The starting design is a 122-residue nanobody modelled against the glycine cleavage system H protein of Gloeobacter violaceus.

Target sequence: MALEYPEELKYLDSHEYLRVEGDTVVVGVTSYAVDQLGDIVFVSLPEEGDRINRGDSFGSIESVKAVEELYAPLSGTVLSVNTVAVEDPALIGSDPYGDGWLIKVRLADPADELGETMTAEEYRERVEG

Starting nanobody: QVQLVESGGGMVQPGGSLRLSCAASGFRFKLYGMSWVRRAPGKGPEWVSTISAFSGYIYYADSVKGRFTISRDNAKNTLYLQMNSLKPEDTALYYCARVELFLPRVRPADHWGQGTQVTVSS

The predicted pose of the binder on its target:
């Protein structure tokens, strides 16, 4: 099955994606991560207003194969949490780049926190290469 | 093909310092996480430290925290391990390894170097 990696997103070698919209970033997991996890059955996310710091846990994701901690790839304040995905975690698997997003974060210093990321082409090479 | 070549080992006194290097070739170094693993005489492999390609994840084994610093230079395709306050129990063959992170759990290495010997003794 050919997996897709939207060109407009930024990617991390830990398999999160970032959708950058000004000083706000939407964080989710890539289609590759979903494929590796299998059927997603539970997700725990922070609350609106929570501050998160790069490297700290902000939640967890559980599939039939594993439980993984979700670590913040950047620092900021949580603007919103995908409560629909919390109530229906399968959405993360079926629509990771759309309705399956996880959190939206406002960055205090976007230039500093958006450091190095992969393009879709680099990410594809990394996971398919 | 993937090649990883470690260097910088040697003999030092307890309390001394060494800096290990690992030269990478045959793959796009900047896209991969990297680890240091060591093997003491008569013992199995012991994970030492891991650094991600991007995202800034750096992990250390408890036995080396505060004494060792992992770093990388993607322009030079080189991984480093700065080892300070060395102890006799740090004596081992040190290997550079290519790894994958997954959310961001470190998966087993898929390629290894030949190792560089570090010996800490009076």
């Amino acid at each position: 099955m050919a997996l897709e990696y939207p060109e407009e997103l930024k990617y991390l070698d830990s398999h999160e994606y970032l959708r950058v919209e000004g000083d706000t970033v939407v964080v989710g997991v890539t289609s590759y991560a979903v494929d590796q996890l299998g059927d997603i059955v539970f997700v725990s996310l922070p609350e609106e207003g929570d501050r998160i710091n790069r490297g700290d846990s902000f939640g967890s994701i559980e599939s039939v194969k594993a439980v993984e901690e979700l670590y913040a790839p950047l620092s900021g304040t949580v603007l919103s949490v995908n409560t629909v995905a919390v109530e229906d975690p399968a959405l993360i698997g079926s629509d990771p780049y759309g309705d399956g997003w996880l959190i939206k974060v406002r960055l205090a210093d976007p230039a500093d926190e958006l450091g190095e990321t992969m393009t879709a082409e680099e990410y594809r090479e990394r996971v398919e290469g | 093909q993937v090649q990883l070549v470690e260097s910088g080992g040697g003999m030092v006194q307890p309390g001394g310092s060494l800096r290990l290097s690992c030269a990478a070739s045959g793959f796009r170094f900047k896209l991969y996480g990297m680890s240091w693993v060591r093997r003491a005489p008569g013992k199995g492999p012991e994970w030492v430290s891991t650094i991600s390609a991007f995202s800034g994840y750096i992990y250390y084994a408890d036995s080396v925290k505060g004494r060792f610093t992992i770093s990388r230079d993607n322009a030079k395709n080189t991984l480093y391990l700065q080892m300070n306050s060395l102890k006799p129990e740090d004596t081992a063959l040190y290997y550079c390894a290519r790894v994958e992170l997954f959310l961001p759990r470190v998966r087993p290495a898929d390629h290894w170097g030949q190792g560089t010997q570090v010996t800490v003794s009076s």

All structures are computed, and every binding outcome is a prediction drawn from the modelled interface, not a measurement. Residues are numbered sequentially along each chain, not by an antibody scheme.

CDR1 lies against the target's C-terminal helix, where binder R28 and K30 form salt bridges with target E122, and R28 also with E125. Binder L31 rests on target M118, E122 and E125, and binder Y32 on R126. In CDR2, A53, F54 and Y57 meet target D13, E116 to M118, and S14, respectively. In CDR3, F102 sits among target H15, A33, Q36 and L37, the L101 and L103 backbones hydrogen-bond to H15 and S14, and R105 pairs with E68. Each mutant is built on the best design so far, the incumbent, and compared with it.

With L31I/S52V, predicted affinity falls sharply. The mutant cannot be placed reliably on the target, so its contacts are unknown. Both new side chains branch close to the backbone, which may disturb the fit of position 31 on the helix or crowd position 52 beside target D13.

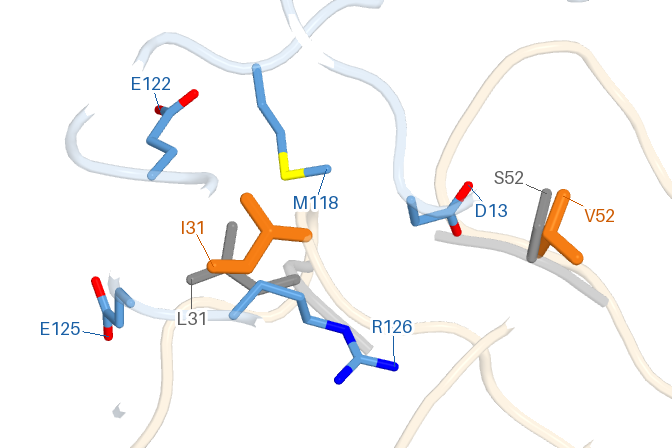
L31I/S52V near target D13, M118, E122, E125 and R126, with old side chains gray, new ones orange and target residues blue. Only one of the repeated predictions is pictured each time, with dashes for its possible hydrogen bonds; the text goes by what most predictions agree on, which may be fewer bonds.

L31K/Y57I also brings a large fall in predicted affinity, again without a dependable binding model. Lysine might seem suited to target E122 and E125, but it probably replaces leucine's nonpolar packing poorly. Removing the binder tyrosine that lay against target S14 could equally be responsible.

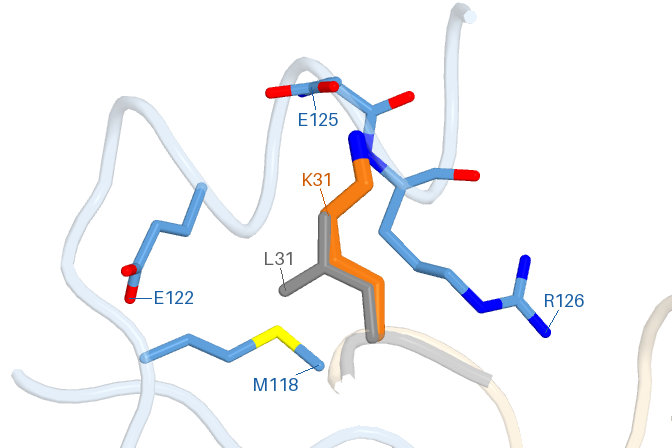
L31K laid onto the earlier design's pose, with target M118, E122, E125 and R126.

For P104G, predicted affinity rises sharply, and this mutant becomes the incumbent. The proline in CDR3 rested on target Y71, whereas glycine only grazes S14, E16 and Y71. Direct contacts do not explain the gain; freedom from the proline ring may let the loop settle more comfortably.

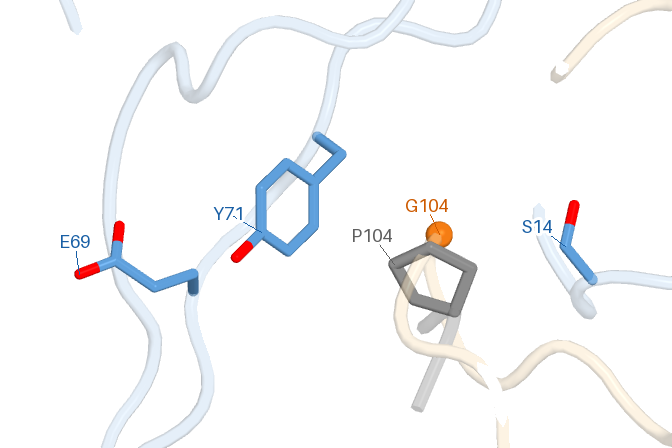
P104G beside target S14, E69 and Y71.

When F54G/G56I is added in CDR2, predicted affinity rises, and both edits are carried forward. Binder position 54 gives up its packing against target E116 and T117, while I56 now lies on L12, P73 and G115. Binder K30 gains a salt bridge to target E116, and the binder G33 backbone a hydrogen bond to D13. Covering the nonpolar L12/P73 patch is a plausible benefit, although neither edit is tested alone.

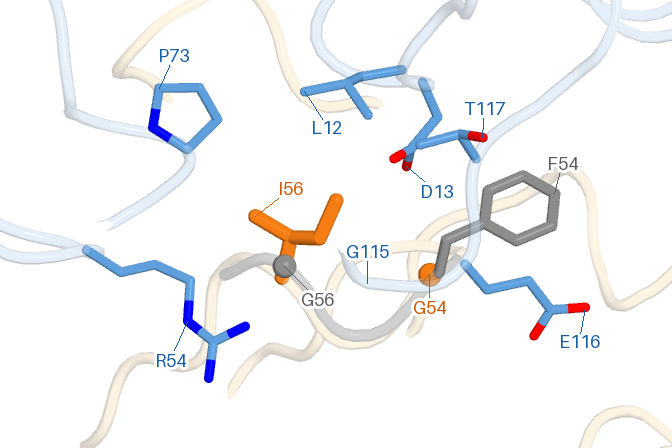
F54G/G56I with target L12, D13, R54, P73, G115, E116 and T117.

I56F/R105P leaves predicted affinity about level, so the incumbent stands. Binder F56 spreads further across the patch, reaching target L18 and L114 to T117. P105 exchanges the salt bridge to target E68 for contact with Y71, and binder L103 gains a backbone hydrogen bond to Y71. Gains and losses may cancel, or both may be small.

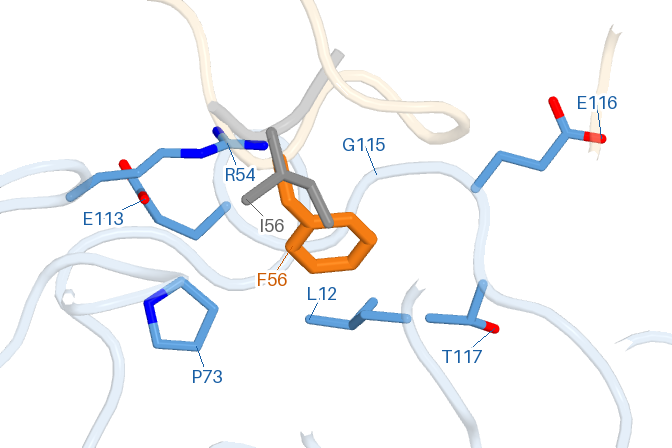
I56F among target L12, R54, P73, G115, E116 and T117.

With I56W/F102L, predicted affinity falls steeply. Tryptophan keeps contact with target L12 and P73 and hydrogen-bonds to the E116 backbone, though binder K30 loses its bridge to E116. Leucine at 102 still meets target H15, A33 and Q36, but not L37 or E68, which the incumbent's phenylalanine reaches. An underfilled site at 102, excess bulk at 56, or both could account for the result.

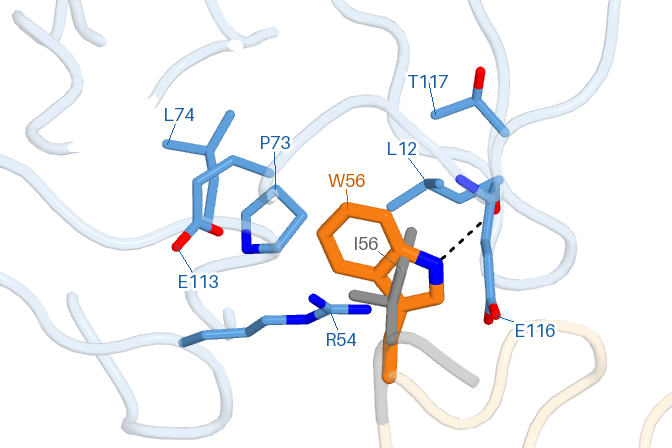
I56W among target L12, R54, P73, L74, E116 and T117.

S52I/E100D produces a large fall in predicted affinity. Binder E100 only brushed target R126, while D100 forms a salt bridge with it and a hydrogen bond with H15. I52, like serine, hardly engages target D13, but binder G33 loses its bond to D13 and I56 leaves L12. The larger residue at 52 may displace its neighbours, though the edits cannot be separated.

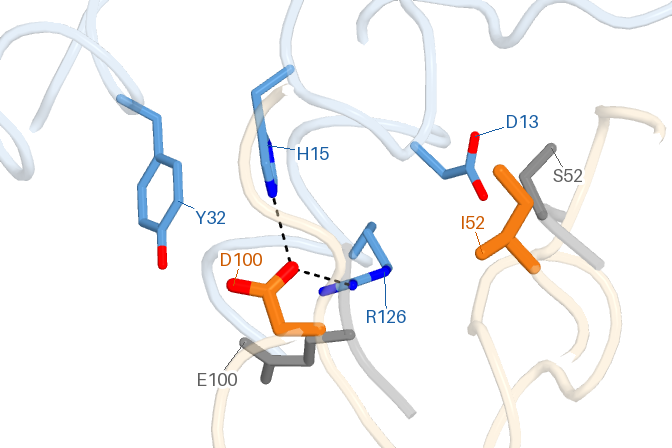
S52I/E100D with target D13, H15, Y32 and R126.

Under K30Y/R105Y, predicted affinity falls. Binder K30 formed salt bridges with target E116 and E122, and R105 with E68. Y30 merely leans on E122, and Y105 makes glancing contact with target Y71. Removing positive charges that face an acidic surface is a likely cost, with each edit's share unknown.

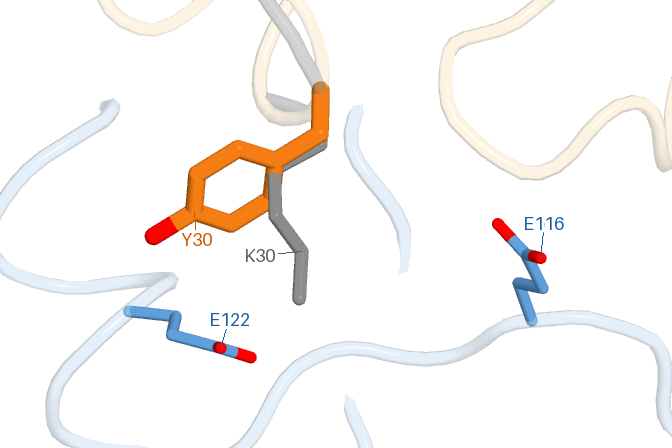
K30Y beside target E116 and E122.

S52K alone makes predicted affinity fall sharply. Where serine sat lightly against target D13, lysine reaches S14 and hydrogen-bonds to it. However, binder I56 loses target L12 and P73, suggesting that making room for the long side chain pulls CDR2 off that patch.

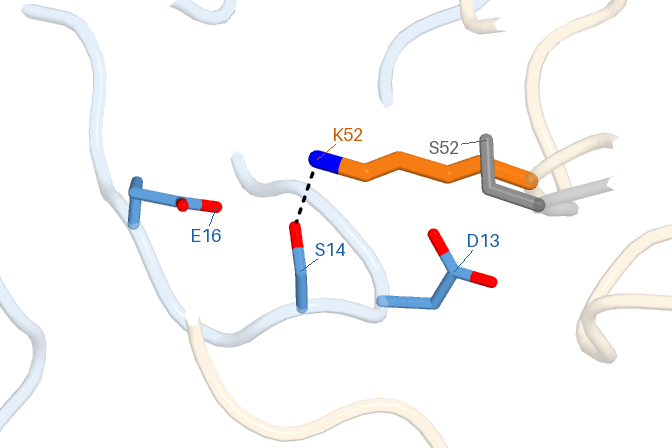
S52K near target D13, S14 and E16.

With S52Y at the same position, the fall in predicted affinity is again large. The ring lies against target S14, while binder L31 loses its packing against E125 and R126. Every mutant with a larger residue at 52 has fared badly, whether aliphatic, charged or aromatic, which points to limited space.

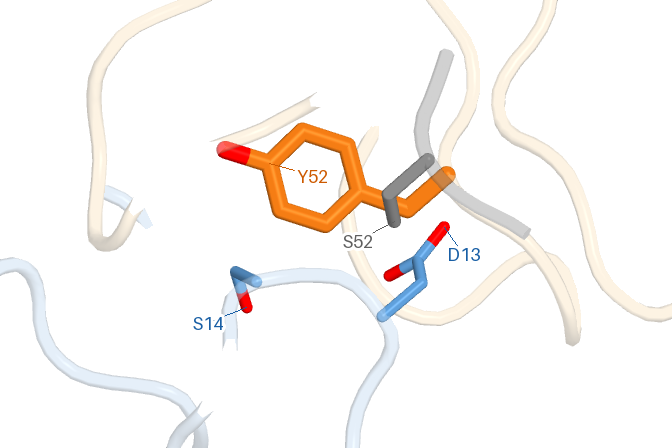
S52Y near target D13 and S14.

For F102R, predicted affinity falls steeply. Arginine forms a salt bridge with target E68 but gives up the ring's contacts with H15, A33, Q36 and L37. This single edit suggests that a charge pair is a poor substitute for aromatic packing at this partly nonpolar site.

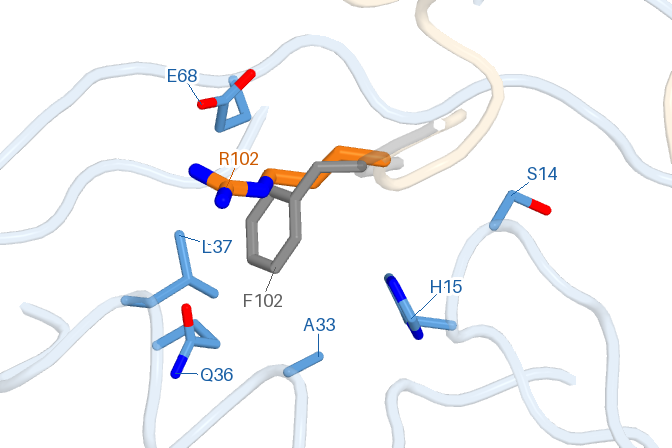
F102R with target S14, H15, A33, Q36, L37 and E68.

A53I leads to a sharp fall in predicted affinity. Isoleucine keeps alanine's packing and backbone hydrogen bond with target D13 and adds contact with M118, so its own contacts offer no explanation. Nearby, binder I56 loses target G115 and Y57 loses E16, hinting that the extra bulk shifts CDR2.

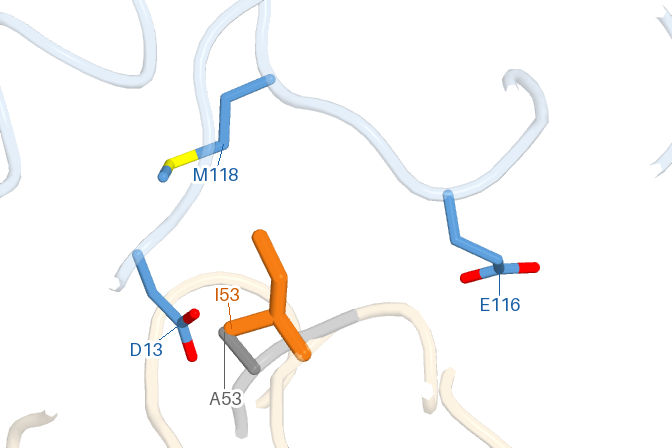
A53I near target D13, E116 and M118.

When Y32Q/F102K is introduced, predicted affinity falls sharply, and no trustworthy placement emerges. The edits remove the binder rings that lay on target R126 and in the site around H15 and L37. The outcome agrees with the other replacements of F102, but the part played by Y32Q is unresolved.

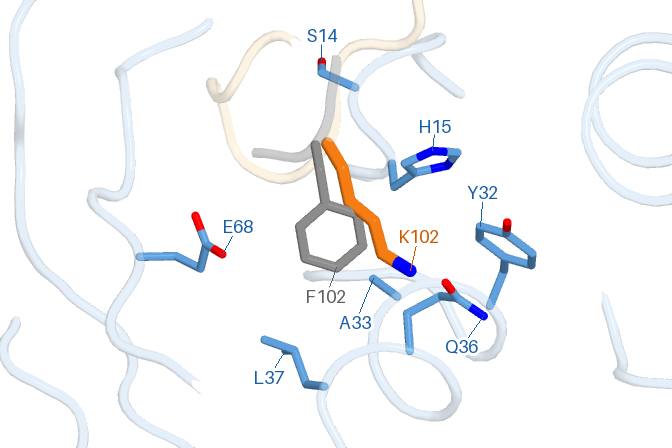
F102K laid onto the earlier design's pose, with target H15, Y32, A33, Q36, L37 and E68.

Y32D/G33E likewise gives a large fall in predicted affinity and leaves the binding geometry uncertain. In the incumbent, binder Y32 rests on target R126 and the G33 backbone bonds to D13. Aspartate removes the ring, while glutamate may crowd and repel D13.

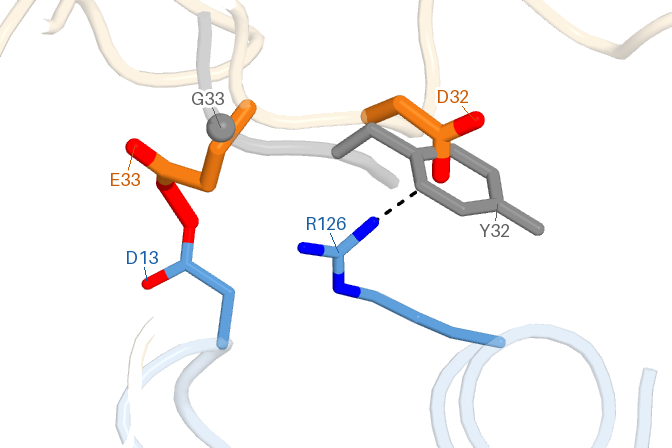
Y32D/G33E with target D13 and R126.

With I56V/P108Y, predicted affinity rises, and the mutant becomes the incumbent. Valine keeps isoleucine's contacts with target L12 and P73, drops G115, and gains a backbone hydrogen bond to target R54. Neither residue at binder position 108, in CDR3, contacts the target consistently, so any effect there is presumably indirect, and credit cannot be assigned. Binder R105 moves from target E68 to Y71, and K30 loses its bridge to E116. That bridge also vanishes in several poorer mutants, so its loss alone is unlikely to explain them.

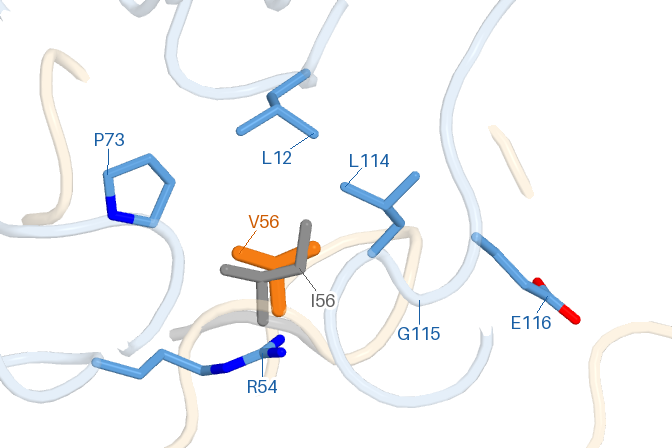
I56V among target L12, R54, P73, L114, G115 and E116.

The best design overall carries F54G/G56V/P104G/P108Y. Its predicted affinity is far above that of the start, and its interface is modelled with confidence.

Best design: QVQLVESGGGMVQPGGSLRLSCAASGFRFKLYGMSWVRRAPGKGPEWVSTISAGSVYIYYADSVKGRFTISRDNAKNTLYLQMNSLKPEDTALYYCARVELFLGRVRYADHWGQGTQVTVSS

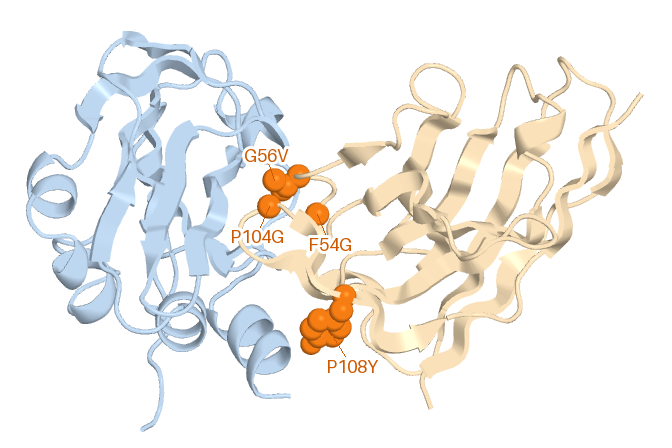
The whole final complex, with the target pale blue, the binder pale orange and side chains that differ from the start as orange spheres.

Against this target, the predictions favor a CDR1 with basic side chains at 28 and 30 facing target E122 and E125, leucine at 31 against the helix, and tyrosine at 32 on R126. Around target D13 they favor small binder residues: G33, S52 and A53. The rest of CDR2 does best with glycine at 54, whose backbone bonds to target E116, a modest nonpolar side chain at 56 on L12 and P73, and tyrosine at 57, which spans target S14, E16 and Y71 to P73. In CDR3, they favor phenylalanine at 102 among target H15, A33, Q36 and L37, flanked by backbone hydrogen bonds from L101 and L103, with glycine in place of proline at 104.

Single edits support the preferences at binder positions 52, 53, 102 and 104; the others rest on paired edits or modelled contacts alone. The predictions disfavor added bulk at 52 or 53, a charged residue in place of F102, acidic residues at 32 and 33 together, and the joint loss of positive charge at 30 and 105. A new hydrogen bond or salt bridge is not expected to repay the loss of established packing at these key sites.